Biochemist: The target is superoxide dismutase from Bacteroidota, with this sequence: MKKSLFFGIVIMIGFALKSYSHCEVPCGIYNDELRIAMLYEHFTTIEKAMNQISEMSDGSDKNYNQIVRWITTKDDHANEIQHIASQYFLTQRIKLPESSEGAAFEKYNRELALLHQIIVYAMKTKQTTDVKYVEKLRTSLKAFEDSYFEGQHRHKIQPDDH

The starting minibinder is: SKLDQIRQLVKKAEQAVKQFQSSSSSSYQQQQQKKQLKAAIVELMEMLEEIRKSSKGGDDDDEEEIRELEKQLFQLLIQVNRQW

Folding the sequences together gives this model.
């Protein structure tokens, strides 16, 4: 397949995706579900990178270039988790409660704590290859997801296409 | 040679990592320095790979030095990452 034809197709797709980002209806619901799916995908990629780093580090003839590439991949995906948790959920989606007490206030505090846990565990995945931090991410995200979508009719995006 | 130039840049990166490790800079300044050091290490790895590809099937002495420099860069990255 000629690379020039493929390159032209990629440019066209990029332009179309830019136009699609101006969606007017109902972007909020799909954006939430999309971000959750993206977070689970990031967890899977980080876990894969951790396993690759550990496996390659145990060999007698280490490919340091490939190990560094996996470390970089792991760190970049952890940064994206922190970006989504802070810039999307904390900044745009978690609203200030109207009072400092009651069920809405308790839900608000719980969701803040869970998002902070996600940010901290993502930081920890940049410091180690211990997969326990990926399990902590999954646990914290599941708890956040259950609280955030409580009482909502959901349409989950399946991450198995990746 | 290009390999000589990369060797000198790896030495400079090593010095920068040592200064980073002994620094008492603020947490924000440390995060920015860490990001810059990691980017420099990755760029040097890519430069070594380009030299390896252009000399494929060639000089065994160059390949041995490339592997030693890659090991040094990996060790520097580990040192930078420990500064959380």
């Amino acid at each position: 397949m000629k690379k020039s034809l493929f390159f032209g197709i990629v440019i066209m797709i990029g332009f179309a995706l830019k136009s699609y980002s101006h969606c007017e209806v109902p972007c909020g619901i799909y954006n939430d579900e999309l971000r959750i799916a993206m977070l689970y995908e990031h967890f899977t990629t980080i876990e894969k990178a951790m396993n690759q780093i550990s496996e390659m580090s145990d060999g007698s003839d280490k490919n340091y270039n490939q190990i560094v590439r996996w470390i970089t991949t792991k760190d970049d995906h952890a940064n994206e988790i922190q970006h989504i948790a802070s810039q999307y959920f904390l900044t745009q989606r978690i609203k200030l409660p109207e009072s400092s007490e009651g069920a809405a206030f308790e839900k608000y505090n719980r969701e803040l704590a869970l998002l902070h846990q996600i940010i901290v565990y993502a930081m920890k995945t940049k410091q180690t290859t211990d997969v326990k931090y990926v399990e902590k991410l999954r646990t914290s995200l599941k708890a956040f997801e259950d609280s955030y979508f409580e009482g909502q009719h959901r349409h989950k995006i399946q991450p198995d296409d990746h | 040679s290009k390999l000589d130039q990369i060797r000198q840049l790896v030495k400079k990166a090593e010095q920068a990592v040592k200064q980073f490790q002994s620094s008492s800079s603020s947490s924000y300044q440390q995060q920015q320095q860490k990001k810059q050091l990691k980017a420099a290490i990755v760029e040097l790895m890519e430069m070594l790979e380009e030299i390896r590809k252009s000399s494929k099937g060639g000089d065994d002495d160059d390949e041995e030095e490339i592997r030693e420099l890659e090991k040094q860069l990996f060790q520097l990255l580990i040192q930078v990452n420990r500064q959380w």

Structural biologist: Every structure and binding effect here is computed rather than measured.

Biochemist: Binder Phe74, on helix 3, rests against the target's Tyr64, Ile67, Val68 and Ile71. What would you anticipate from F74L?

Structural biologist: A predicted improvement, making this the running best. Leucine gives up Ile71 but keeps the rest, and binder Glu70 now meets Tyr64. The smaller hydrophobic side chain probably fits this helical surface more comfortably.

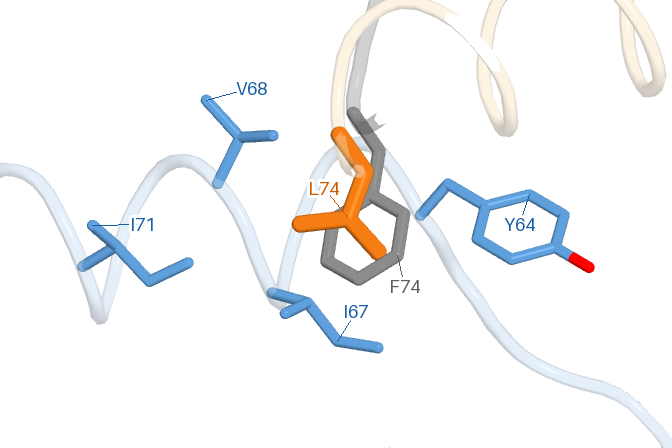
F74L beside target Tyr64, Ile67, Val68 and Ile71, with the old side chain gray, the new one orange and target residues blue. Throughout, dashed lines are the polar contacts of just the one model drawn; some don't hold up in repeat predictions, and the text doesn't count them.

Biochemist: Would you expect E70K, replacing that glutamate against Tyr64, to destabilise the complex?

Structural biologist: No, predicted stability stays about the same. Lysine keeps Tyr64 and hydrogen-bonds to target Asn65, while binder Glu46 gains a salt bridge to target Arg69. The extra contacts bring no clear benefit, so Glu70 stays.

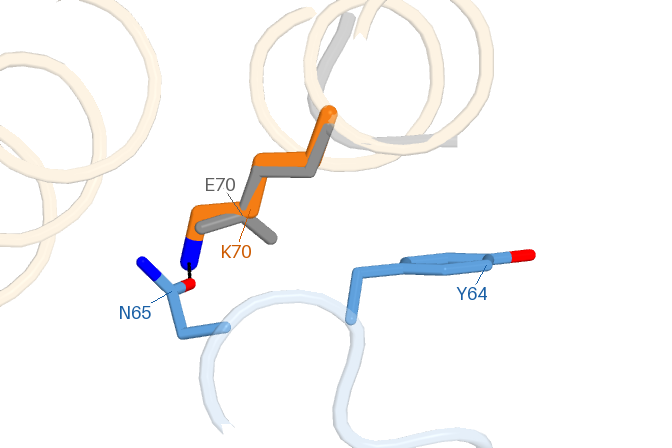
E70K with target Tyr64 and Asn65.

Biochemist: Binder Arg82, late in helix 3, only grazes target Gln127. Should R82Q bind worse than the running best?

Structural biologist: No, it is predicted to bind better, and is carried forward. Gln82 and Gln127 form hydrogen bonds involving their backbones, which may secure this end of the helix.

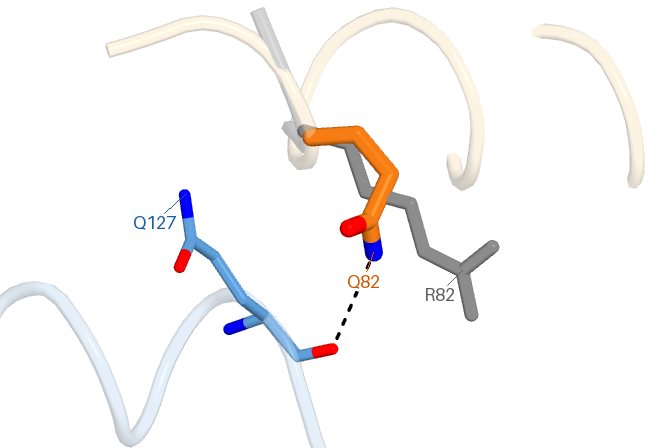
R82Q with target Gln127, the old binder laid onto the new pose.

Biochemist: Next door, the binder's loop residue Gln83 also just brushes Gln127. What outcome do you anticipate for Q83E?

Structural biologist: A large predicted decline, so Gln83 stays. Glutamate does hydrogen-bond to Gln127, so the contacts don't explain the loss. Perhaps shedding water from a charged group costs more than the bond repays.

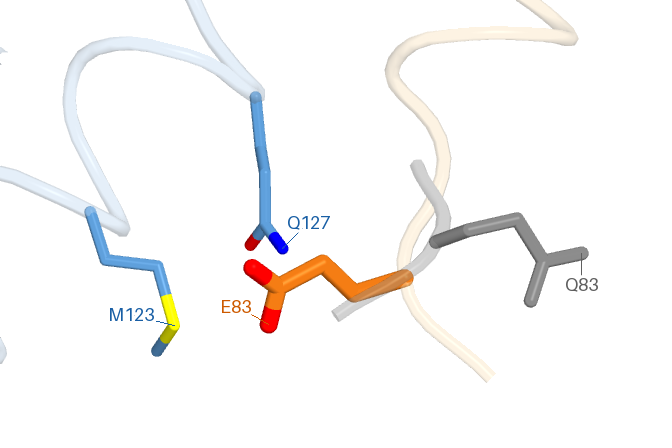
Q83E with target Met123 and Gln127.

Biochemist: Binder Met45, on helix 2, lies against target Tyr64, Asn65 and Val68. Would M45R destabilise the complex?

Structural biologist: Yes, severely in the prediction, and it is dropped. No reliable binding arrangement emerges. Arginine may be too bulky here, or its charge may be unwelcome near target Arg69.

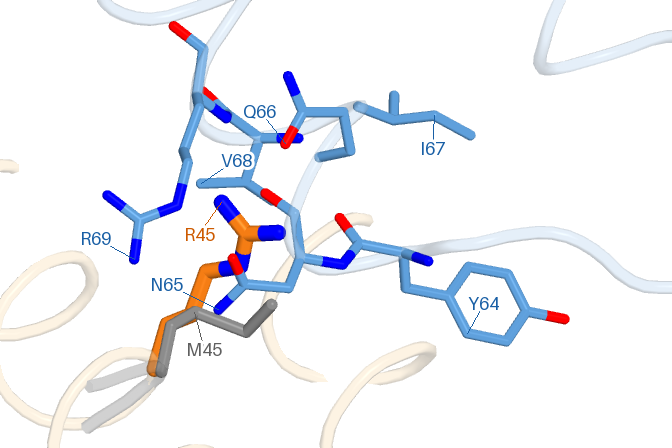
M45R laid onto the earlier design's pose, with target residues Tyr64 through Arg69.

Biochemist: Back at binder Glu70, against Tyr64, should E70R bind worse?

Structural biologist: Yes, far worse by prediction, so it is discarded. The model cannot place this mutant with confidence. Since lysine is tolerated, I suspect arginine's broad guanidinium group more than positive charge itself.

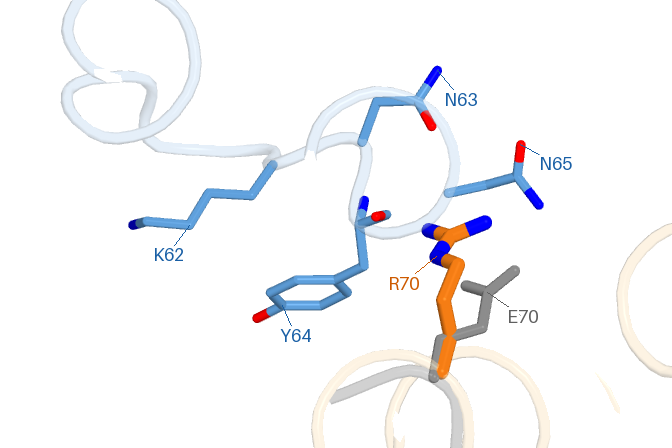
E70R laid onto the earlier design's pose, with target Lys62, Asn63, Tyr64 and Asn65.

Biochemist: And what would you anticipate from E70Q, at the same Tyr64 contact?

Structural biologist: An improvement in predicted binding, and a new running best. Glutamine still leans on Tyr64, and binder Glu49 now touches Asn65. A neutral amide of glutamate's size may be easier to settle beside the aromatic ring.

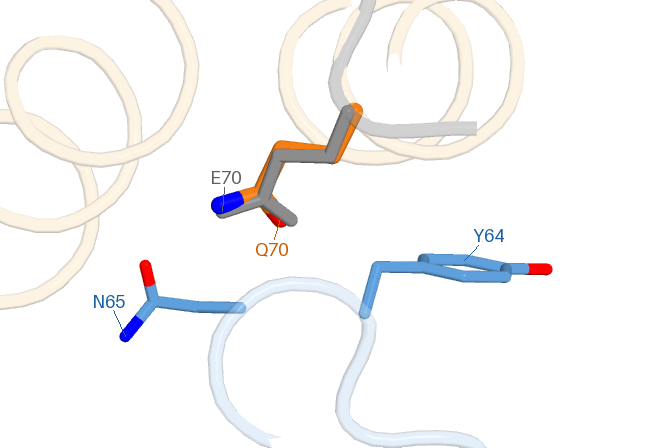
E70Q with target Tyr64 and Asn65.

Biochemist: Binder Leu9, on helix 1, has no steady contact with the target. Would L9F destabilise the complex?

Structural biologist: No, stability likely stays the same, and Leu9 remains. Phenylalanine finds no lasting partner either, which fits a position outside the interface, although binder Trp84 picks up target Lys126.

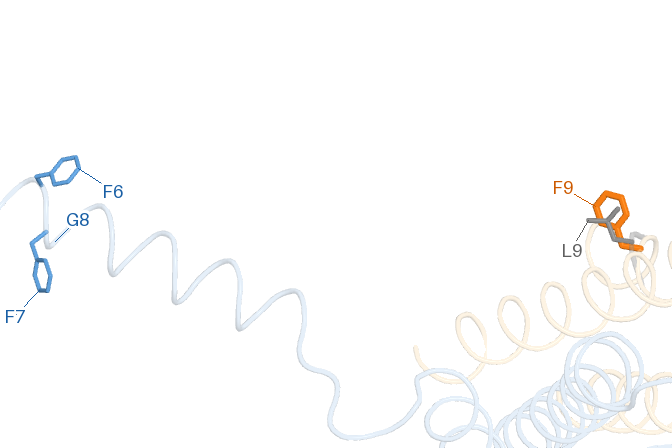
L9F with target Phe6, Phe7 and Gly8.

Biochemist: Binder Arg67 forms a salt bridge with target Asp61, hydrogen-bonds to the Lys62 backbone and lies against Tyr64. Should R67Q bind worse?

Structural biologist: No, it should bind about as well, though it isn't adopted. Glutamine only skims Lys62 and Tyr64. The lost bonds to the target's loop apparently add little, perhaps because water competes for them.

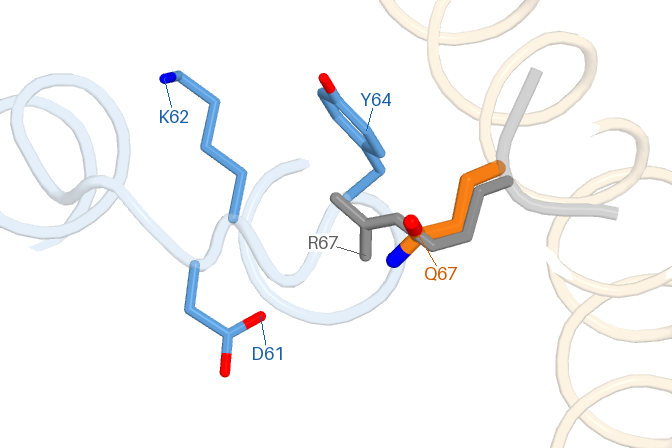
R67Q with target Asp61, Lys62 and Tyr64.

Biochemist: Binder Glu49 touches Asn65, and binder Gln82 hydrogen-bonds to the Gln127 backbone. What would you anticipate from E49T/Q82Y?

Structural biologist: A steep predicted decline, so neither is kept. The complex has no dependable modelled arrangement. Threonine is shorter and less comfortable in a helix, while tyrosine trades an amide for a bulky ring. Either or both could be responsible.

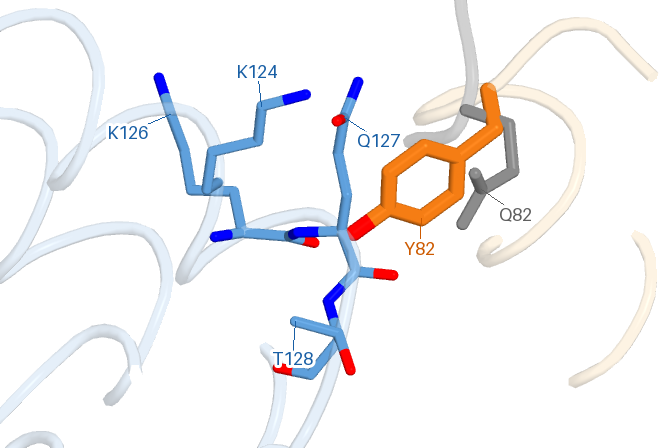
Q82Y laid onto the earlier design's pose, with target Lys124, Lys126, Gln127 and Thr128.

Biochemist: Binder Lys71 lies along target Tyr64. Would K71L destabilise the complex?

Structural biologist: No, computed stability is about unchanged, and Lys71 stays. Leucine also meets Tyr64, while the binder shifts and its Gln82 nestles against Gln127. Lysine's hydrocarbon stem probably already supplies what the ring needs.

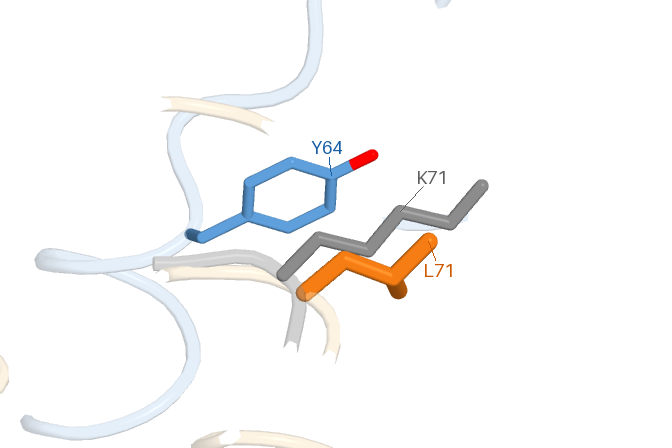
K71L with target Tyr64.

Biochemist: Binder Leu9 has no steady partner, while Leu74 covers target Tyr64, Ile67 and Val68. Should L9E/L74S bind worse than the running best?

Structural biologist: Yes, it is predicted to bind worse, and is set aside. Glu9 stays out of contact, and Ser74 reaches only Tyr64. Binder Ile78 gains target Ile71, but Gln70 loses Tyr64 and Gln82 loses its bond to the Gln127 backbone. Reduced hydrophobic coverage is a plausible cause, though Glu9 could also disturb the binder's fold.

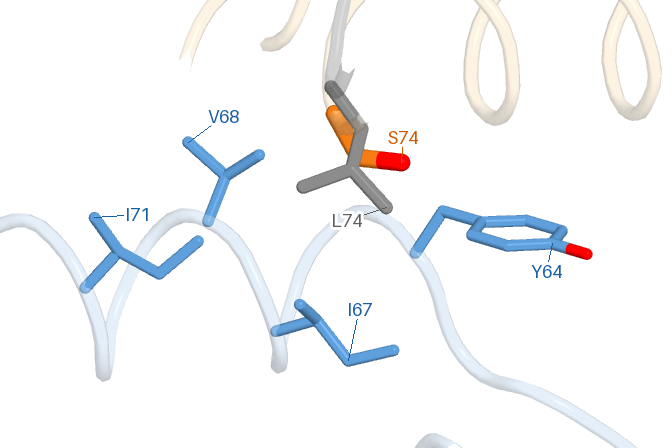
L74S with target Tyr64, Ile67, Val68 and Ile71.

Biochemist: What would you anticipate from M45I, where the binder's methionine meets Tyr64, Asn65 and Val68?

Structural biologist: A large drop in predicted binding, with no trustworthy placement on the target, so Met45 stays. Hydrophobicity alone seems insufficient. Isoleucine branches near the backbone and may crowd a space that flexible methionine can thread through.

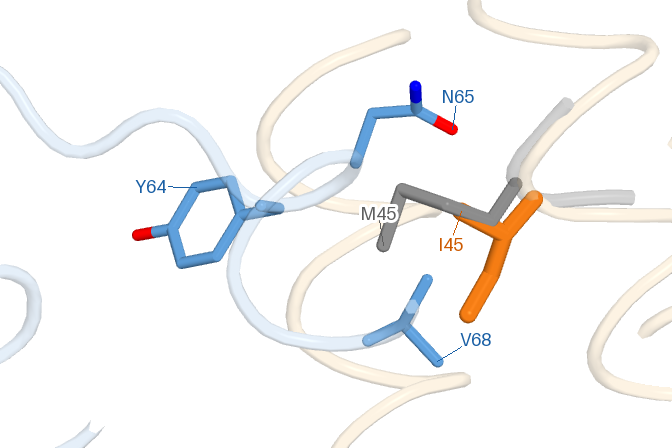
M45I with target Tyr64, Asn65 and Val68.

Biochemist: The binder's terminal Trp84 rests on target Met123. Would W84Y destabilise the complex?

Structural biologist: No, stability is expected to hold about level, and Trp84 is retained. Tyrosine makes the same contact, suggesting that either aromatic ring can cover the methionine.

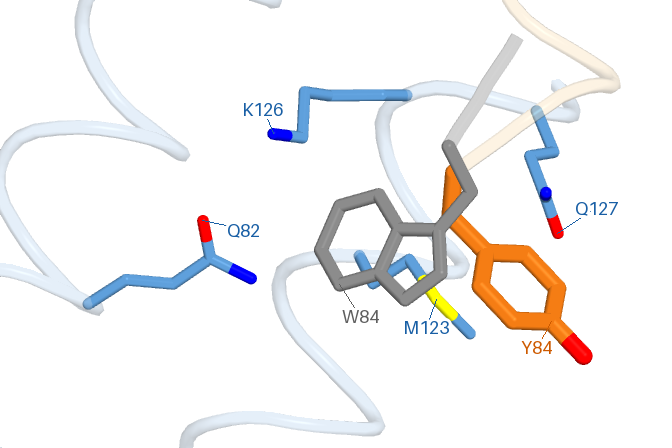
W84Y with the target's Gln82, Met123, Lys126 and Gln127.

Biochemist: Take binder Leu9, still without a steady contact, and Met45, against Tyr64, Asn65 and Val68. Should L9Q/M45S bind worse?

Structural biologist: No, it should bind better, and becomes the running best. Gln9 has no steady contact, but Ser45 hydrogen-bonds to Asn65, and binder Glu46 forms a salt bridge with Arg69. A small polar residue may fit where arginine and isoleucine cannot, though the gain belongs to the pair, since neither substitution appears alone.

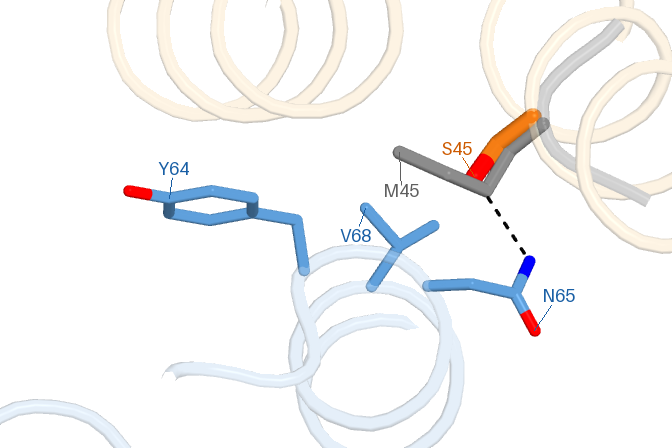
M45S with target Tyr64, Asn65 and Val68.

Biochemist: Binder Gln70 now only brushes Tyr64 and Asn65. What would you anticipate from Q70I?

Structural biologist: A large predicted decline, so Gln70 stays. No convincing bound arrangement emerges. Such faint contacts don't explain that, but isoleucine's branched, nonpolar shape may suit this spot less than the flexible glutamine, glutamate or lysine.

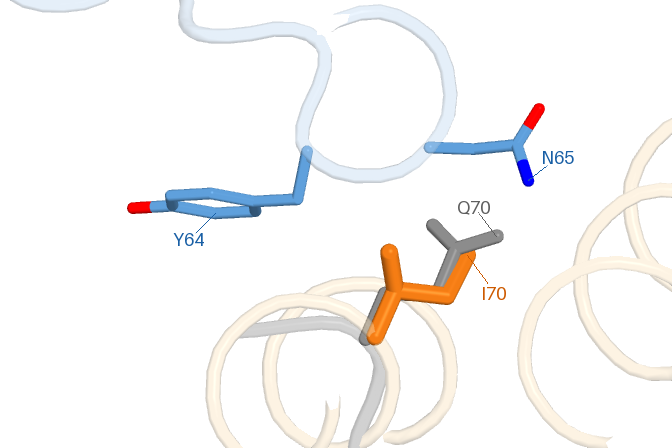
Q70I laid onto the earlier design's pose, with target Tyr64 and Asn65.

Biochemist: Which design comes out best overall?

Structural biologist: The one carrying L9Q/M45S/E70Q/F74L/R82Q. It is predicted to bind far better than the start, with a confidently modelled interface. Its sequence is: SKLDQIRQQVKKAEQAVKQFQSSSSSSYQQQQQKKQLKAAIVELSEMLEEIRKSSKGGDDDDEEEIRELQKQLLQLLIQVNQQW

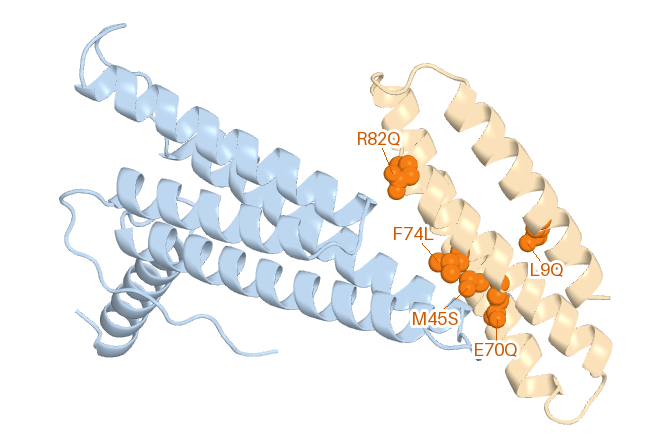
The final complex, with the target pale blue, the binder pale orange and side chains that differ from the start as orange spheres.

Biochemist: So what does this target want from a binder?

Structural biologist: The predictions favor moderate hydrophobic bulk over the target's Tyr64, Ile67, Val68 and Ile71, supplied by binder Leu74 and Leu77, with leucine preferred to phenylalanine at 74. Lysine or leucine at binder position 71 suits Tyr64, and tryptophan or tyrosine at 84 suits Met123.

Around that patch they favor polar residues on the binder: glutamine at 70, glutamine at 82 for Gln127, and serine at 45 for Asn65, at least alongside Gln9. In the final model, binder Lys38 and Asn81 also engage target Asp75, and binder Glu46 pairs with Arg69, though none of these is varied. Binder Arg67's salt bridge looks dispensable.

They disfavor arginine or isoleucine at binder positions 45 and 70, glutamate at 83, and the pairs E49T/Q82Y and L9E/L74S. On this surface, a side chain's shape and fit seem to matter more for predicted binding than an added hydrogen bond or salt bridge.